The target is topoisomerase II from Alteromonadaceae, possibly a single domain of it.

Target sequence: MLTYYFSVSLTYEECRVLYLPKNNAVVVIEERGKRIQIPAKNLRPFVSQTGLRGRFRLQVSEDKKLLSLDRVS

Starting nanobody, numbered sequentially along the chain: QVQLVESGGGLVQAGGSLRLSCAASRRLGSNILVAWFRQAPGKEREFVAKIRWSDGTTTYGDSVKGRFTISRDNAEYLVYLQMDSLKPEDTAVYYCAAERQIRSVGDPDSEDYWGQGTQVTVSS

Predicted structure:
């Protein structure tokens, strides 16, 4: 199991990237600079009227499957 | 589409200071992180520092924490890297990059803009 942290601060309008048709994945940048692809659907529940904001813990299996995504602050 | 130009590199003695600048050719959006990376000969590129353009939040690599400071000038579209207490180990080509906090997988060319790099050499 691999654990990564990333932080984002997007406006509501900028969250549009999570709802683009046909491409259901996004790339985030974790705290050490590594690029990680995750399903956009896993971030959508965290979108609010003020956008998408927080620090997130991402857990993936060794074969790169998403195990969990949680806001930790 | 966006051009980044680094400046301020040069030769400096150990214990000295140097200030790098990264100038963007146009306004950067709020989804942007500006980061400094460095690469010494024969080594992999190393993360140095990043700043979230929208709110100024900073993060530093462990090897430079406490010695380097990243900052921005919104009016001039500039990002600075102040490097203090320089060591010979800091010798590298320094690159600035503009990255998106989140990008669509389907848009491979829109996210990363890299400068050409500026050489920093720290002599003992």
């Amino acid at each position: 199991m691999l654990t990564y942290y990333f932080s984002v601060s997007l406006t509501y309008e900028e969250c549009r990237v999570l709802y683009l048709p046909k491409n259901n994945a996004v790339v985030v940048i974790e705290e050490r600079g590594k690029r990680i692809q995750i399903p956009a659907k896993n971030l959508r529940p965290f979108v609010s009227q003020t956008g998408l904001r927080g620090r997130f813990r991402l857990q993936v299996s060794e074969d790169k499957k998403l195990l969990s995504l949680d806001r930790v602050s | 589409q966006v051009q980044l130009v680094e400046s301020g590199g040069g030769l400096v003695q150990a214990g000295g200071s140097l200030r790098l600048s990264c100038a963007a050719s146009r306004r950067l959006g709020s989804n942007i992180l500006v980061a400094w990376f460095r690469q010494a000969p024969g080594k992999e590129r190393e993360f140095v520092a990043k700043i979230r353009w929208s709110d100024g939040t900073t993060t530093y690599g462990d090897s430079v924490k406490g010695r380097f400071t990243i900052s921005r000038d919104n009016a001039e579209y500039l990002v600075y890297l102040q490097m203090d207490s320089l060591k010979p180990e800091d010798t590298a080509v320094y690159y600035c990059a503009a990255e998106r906090q989140i990008r669509s997988v389907g848009d491979p060319d829109s996210e990363d803009y890299w400068g050409q790099g500026t050489q920093v050499t720290v002599s003992s």

Every structure and binding outcome here is computed, and none is measured.

## Variant 1: R103I + V105P

In the binder's CDR3, Arg103 and Val105 make backbone hydrogen bonds with target Val27 and Ala25, respectively. Arg103 also rests on Val27, near the like-charged Arg35, while Val105 contacts Ala25, Val26 and Gln37. With R103I + V105P, the predicted complex is far less stable. No reliable pose emerges. Proline could disrupt the backbone pairing, but the two effects are not separated here.

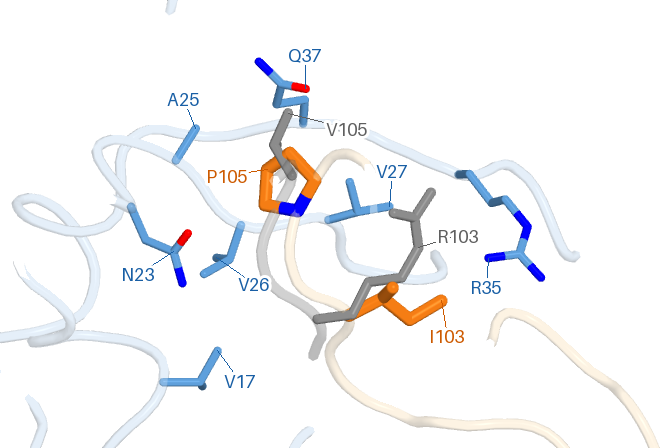
R103I + V105P near target Ala25, Val27 and Arg35, with old side chains gray, new ones orange and target residues blue. Dashes in these pictures mark polar contacts in a single prediction; some don't hold up in repeat predictions, and the text doesn't count them.

## Variant 2: I102W

CDR3 Ile102 nestles among target Val8, Leu10, Val17, Val26 and Val28. I102W is predicted to reduce affinity sharply. The model cannot place the binder confidently, perhaps because tryptophan fits poorly into this aliphatic cluster.

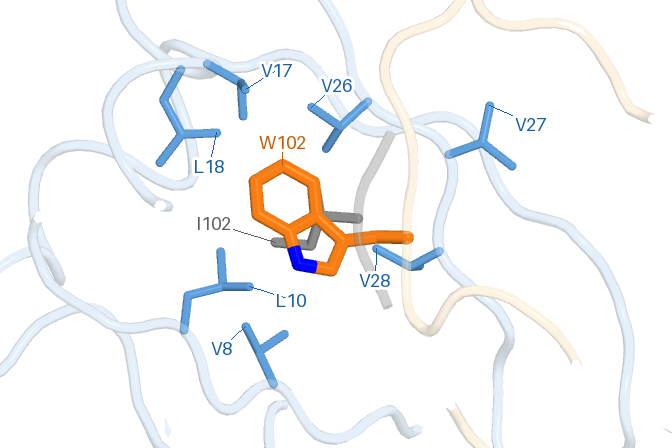
I102W among target Val8, Leu10, Val17, Val26 and Val28.

## Variant 3: N31R + R103I

CDR1 Asn31 touches target Leu10 and makes a backbone hydrogen bond to Glu14, while binder Arg103 pairs with Val27. If we introduce N31R + R103I, we expect much looser binding. The pose is unresolved, and suspicion falls on R103I, which variant 1 shares.

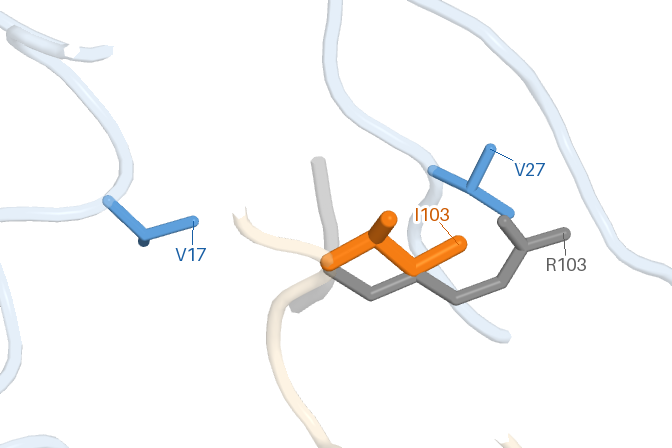
R103I near target Val17 and Val27, overlaid on the earlier design's pose.

## Variant 4: D55Y

CDR2 Asp55 grazes target Ser9. The model estimates that D55Y diminishes binding. Tyrosine settles against Ser9, and binder Ser30 and Leu33 gain contacts, but Arg52 loses its packing on Ser9 and Asn31 its bond to target Glu14. The ring may displace more useful interactions.

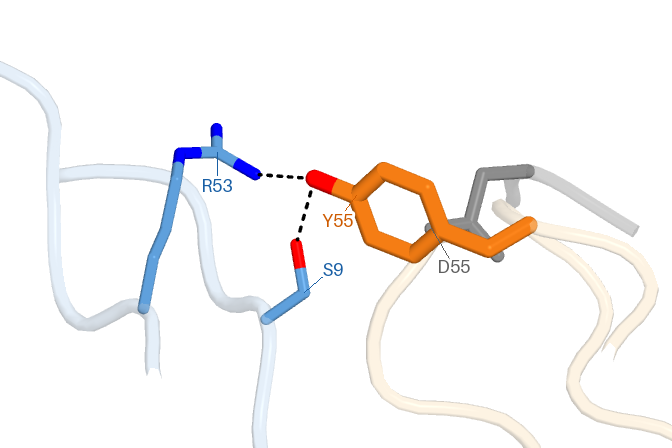
D55Y near target Ser9 and Arg53.

## Variant 5: L33D

CDR1 Leu33 only brushes target Ile29. L33D seems roughly inconsequential for predicted binding, and is not kept. Aspartate finds no lasting partner, and binder Arg52 stops packing on target Ser9. Leucine probably contributes little at this stage.

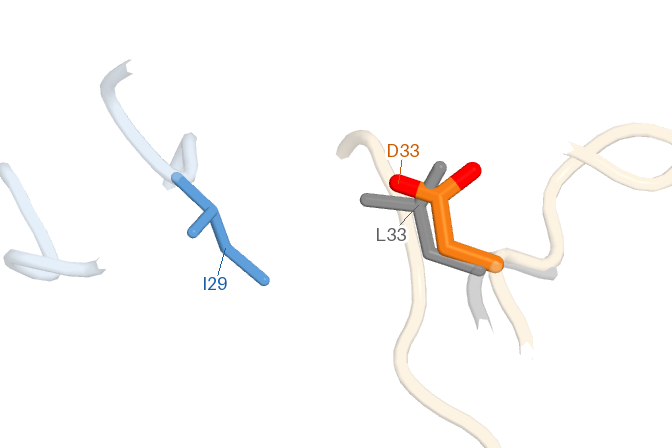
L33D beside target Ile29.

## Variant 6: R103I

Binder Arg103, which lies against target Val27 and pairs with its backbone, now changes alone. With R103I, the complex is predicted to be far less stable. No dependable pose remains, so this mutation could by itself account for variants 1 and 3. Any relief of repulsion from target Arg35 is apparently outweighed, though the contacts do not show by what.

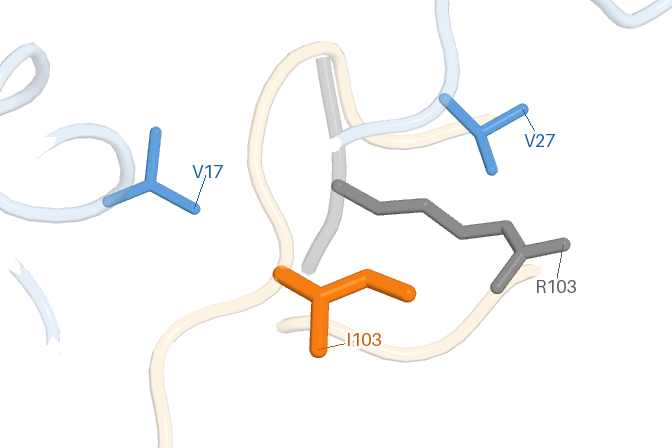
R103I by target Val17 and Val27, superimposed on the earlier design's pose.

## Variant 7: I102H + S104G

Binder Ile102 occupies the target's aliphatic cluster, and Ser104 skims target Val17, Leu20, Asn23 and Ala25. I102H + S104G strongly reduces modelled affinity. The binder's placement becomes uncertain. Histidine, like tryptophan, may suit the cluster poorly, and glycine may loosen the loop, but neither is tested alone.

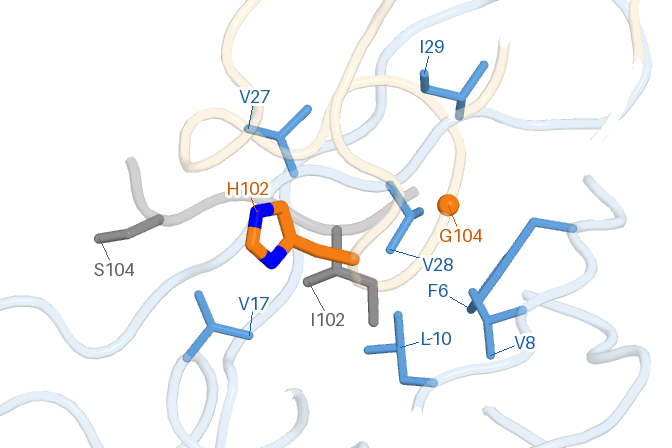
I102H + S104G near target Val8, Leu10, Val17 and Val28, overlaid on the earlier design's pose.

## Variant 8: T57Y + S104A

CDR2 Thr57 has no stable target contact, and CDR3 Ser104 only skims the patch around target Val17. If we introduce T57Y + S104A, we expect tighter binding, and this becomes the running best. Tyr57 reaches target Ser7, while Ala104 stays in light contact, now including Val26. Binder Leu33 packs against target Ile29, and framework Phe47 against Arg32 and Gly33. The broader interface plausibly explains the gain, though neither mutation can take sole credit.

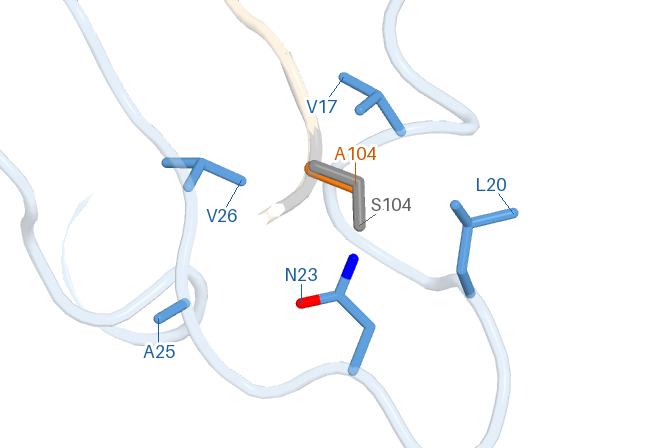
S104A near target Val17, Leu20, Asn23, Ala25 and Val26.

## Variant 9: R52I + E111Y

CDR2 Arg52 hydrogen-bonds to target Ser7 and lies against Ser9, while CDR3 Glu111 has no consistent partner. The model estimates that R52I + E111Y greatly diminishes binding. Ile52 contacts Ser7 and Val8 without the hydrogen bond, and Tyr111 remains unengaged. Despite gains elsewhere, binder Thr59 loses its bond to target Glu31. Removing arginine is the likelier cause, though it is not isolated.

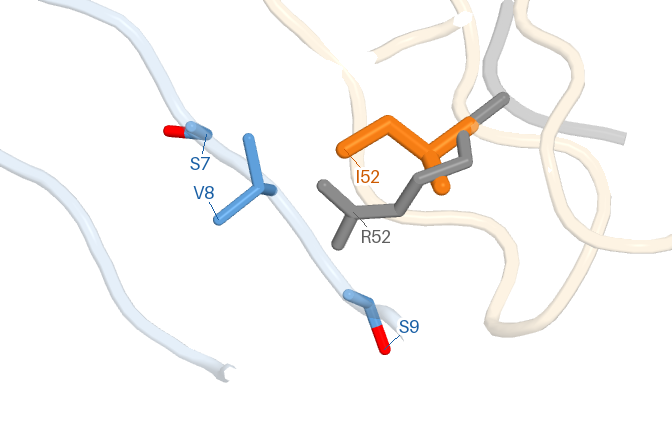
R52I beside target Ser7, Val8 and Ser9.

## Variant 10: L33I

Binder Leu33 now packs against target Ile29. Placed in the running best, L33I seems unfavorable to predicted binding. Isoleucine loses that contact, binder Phe47 leaves target Arg32 and Gly33, and binder Lys50 loses its bond to the Ile29 backbone. Since aspartate was tolerated earlier, leucine may matter only once the interface has broadened.

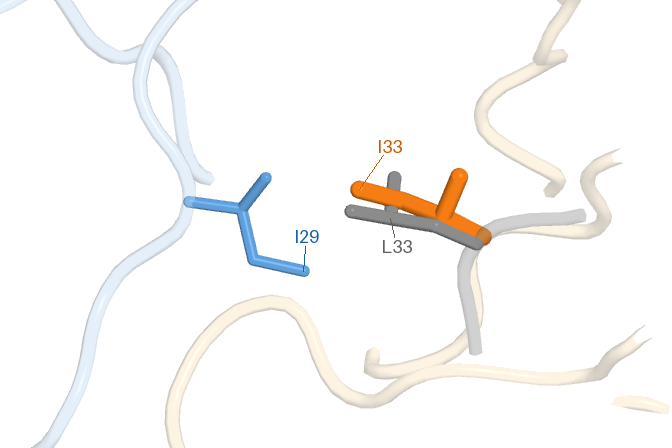
L33I beside target Ile29.

## Variant 11: R52K

Binder Arg52 engages target Ser7 and Ser9. Assuming the binder acquires R52K, the modelled complex is far less stable. Lysine bonds to the Ser9 backbone and forms a salt bridge with target Glu14, but abandons Ser7, and binder Asn31, Leu33 and Phe47 each lose a contact. As isoleucine also lacks the Ser7 bond, arginine's reach and hydrogen bonding likely matter beyond its charge.

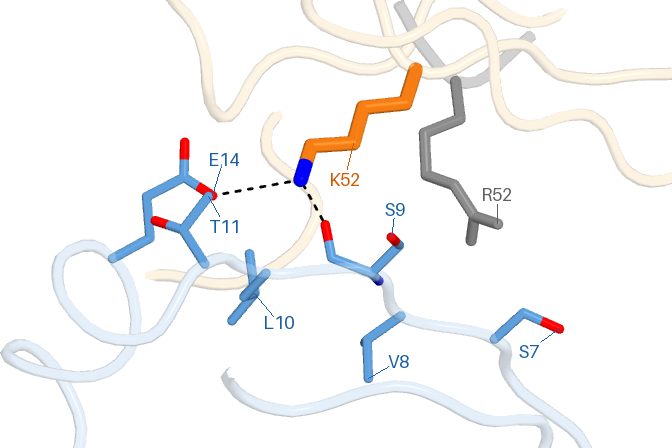
R52K near target Ser7, Ser9 and Glu14.

## Variant 12: R52I + Q101V

Binder Arg52 bonds to target Ser7, while CDR3 Gln101 bonds to the Ser9 backbone and rests on Leu10. R52I + Q101V is predicted to be strongly affinity-reducing. Ile52 hardly reaches Ser7, and Val101 instead touches Val8 and pairs with the Ile29 backbone. Binder Ile102 also loses target Val17. Losing two polar anchors probably shifts the fit.

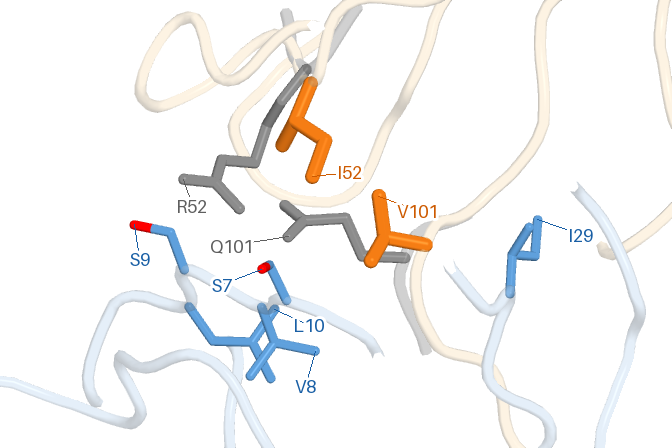
R52I + Q101V near target Ser7, Val8, Ser9 and Ile29.

## Variant 13: T59S

CDR2 Thr59 packs against target Glu31 and hydrogen-bonds to its backbone. If we introduce T59S, we expect tighter binding, making this the running best. Serine keeps both interactions, and binder Lys50 now also packs on Glu31. Dropping the methyl group may let this target loop sit closer.

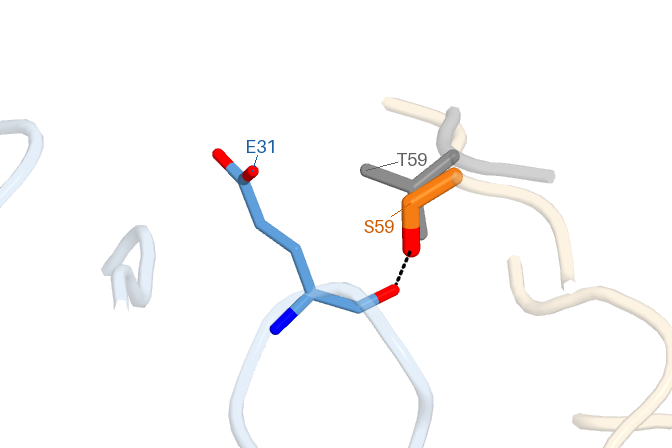
T59S beside target Glu31.

## Variant 14: P108R + S110N

CDR3 Pro108 and Ser110 make no persistent target contacts. The model estimates that P108R + S110N leaves binding about unchanged, and the pair is not kept. Neither replacement engages the target, which likely explains the result, although binder Arg103 loses its packing on target Val27.

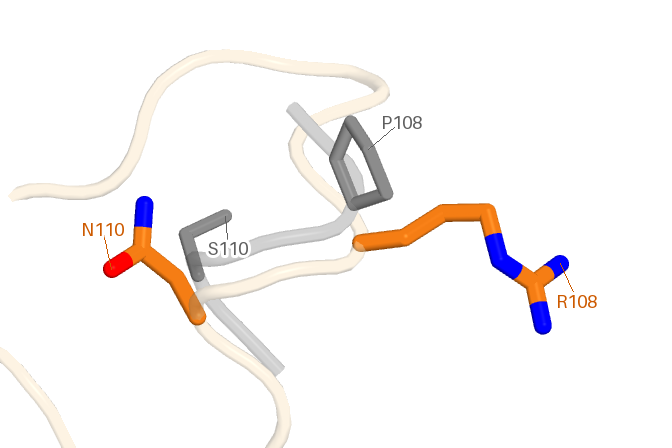
P108R + S110N, with no target residue near enough to draw.

## Variant 15: Q101V

Binder Gln101 bonds to the target's Ser9 backbone and contacts Leu10. In the running best, Q101V seems highly unfavorable to predicted binding. Valine trades both interactions for a backbone bond with target Ile29. Binder Ser30 and Tyr57 gain hydrogen bonds, but Ser30 and Asn31 both let go of target Glu14. Glutamine's longer, polar side chain appears to hold the binder in register.

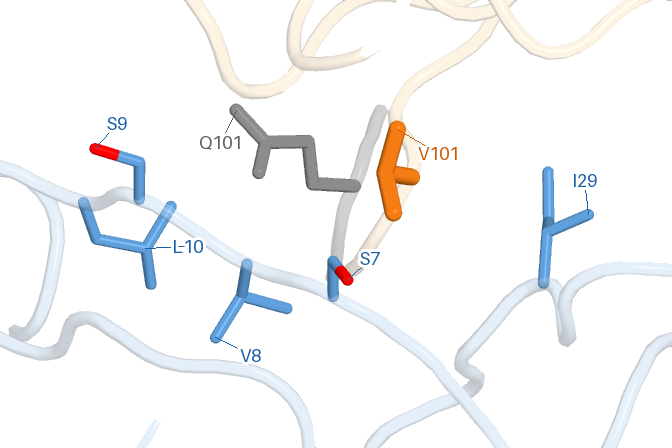
Q101V near target Ser9, Leu10 and Ile29.

## Variant 16: D55N + Q101V

Binder Asp55 now lacks a stable contact, while Gln101 holds target Ser9 and Leu10. With D55N + Q101V, the predicted complex is far less stable. Asn55 stays unengaged, Val101 again pairs with target Ile29, and binder Asn31 loses target Glu14. The resemblance to variant 15 points to Q101V.

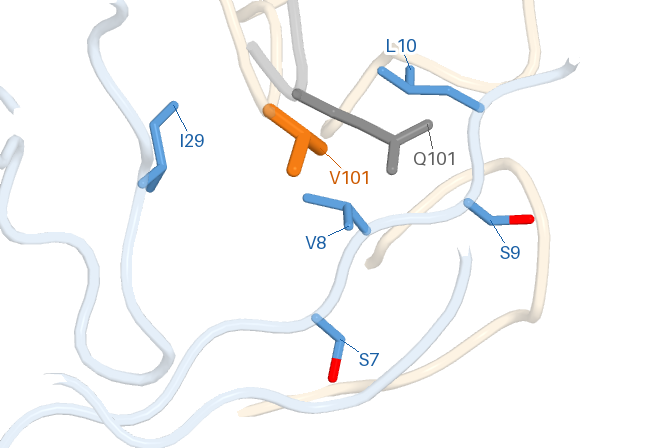
Q101V beside target Ser9, Leu10 and Ile29.

## What the predictions favor

The best design carries T57Y + S104A + T59S. Its predicted binding is far better than the starting nanobody's, with moderate confidence in the interface.

Final sequence: QVQLVESGGGLVQAGGSLRLSCAASRRLGSNILVAWFRQAPGKEREFVAKIRWSDGYTSYGDSVKGRFTISRDNAEYLVYLQMDSLKPEDTAVYYCAAERQIRAVGDPDSEDYWGQGTQVTVSS

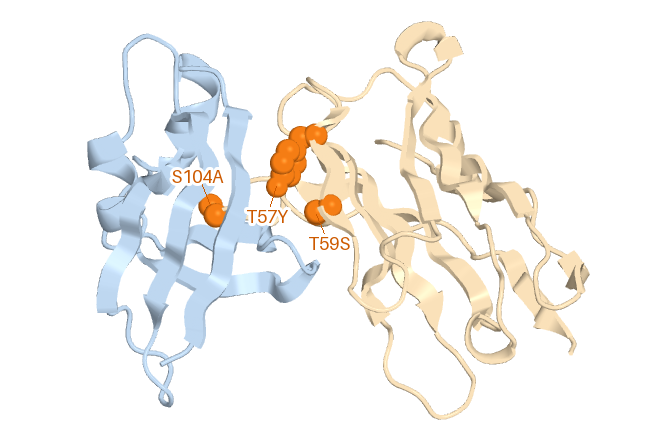
The final complex, with the target pale blue, the binder pale orange and mutated side chains as orange spheres.

The predictions favor a CDR3 with aliphatic Ile102 in the target's hydrophobic cluster, Gln101 bonded to target Ser9, and Arg103 and Val105 paired with the backbone of target Val27 and Ala25. Binder Glu99 and Asp112 form salt bridges with target Arg35, though neither is varied.

In CDR2, they favor arginine at 52 to bond with target Ser7, a small hydroxyl side chain at 59 against target Glu31, and aromatic Tyr57, tested only together with small Ala104. In CDR1, Ser30 and Asn31 hold target Glu14, and Leu33 covers target Ile29.

The changes to avoid in the binder are tryptophan at 102, isoleucine at 103 or 33, valine at 101, lysine or probably isoleucine at 52, and tyrosine at 55. A new contact, even a salt bridge, tends not to pay in these models when it costs the existing ones.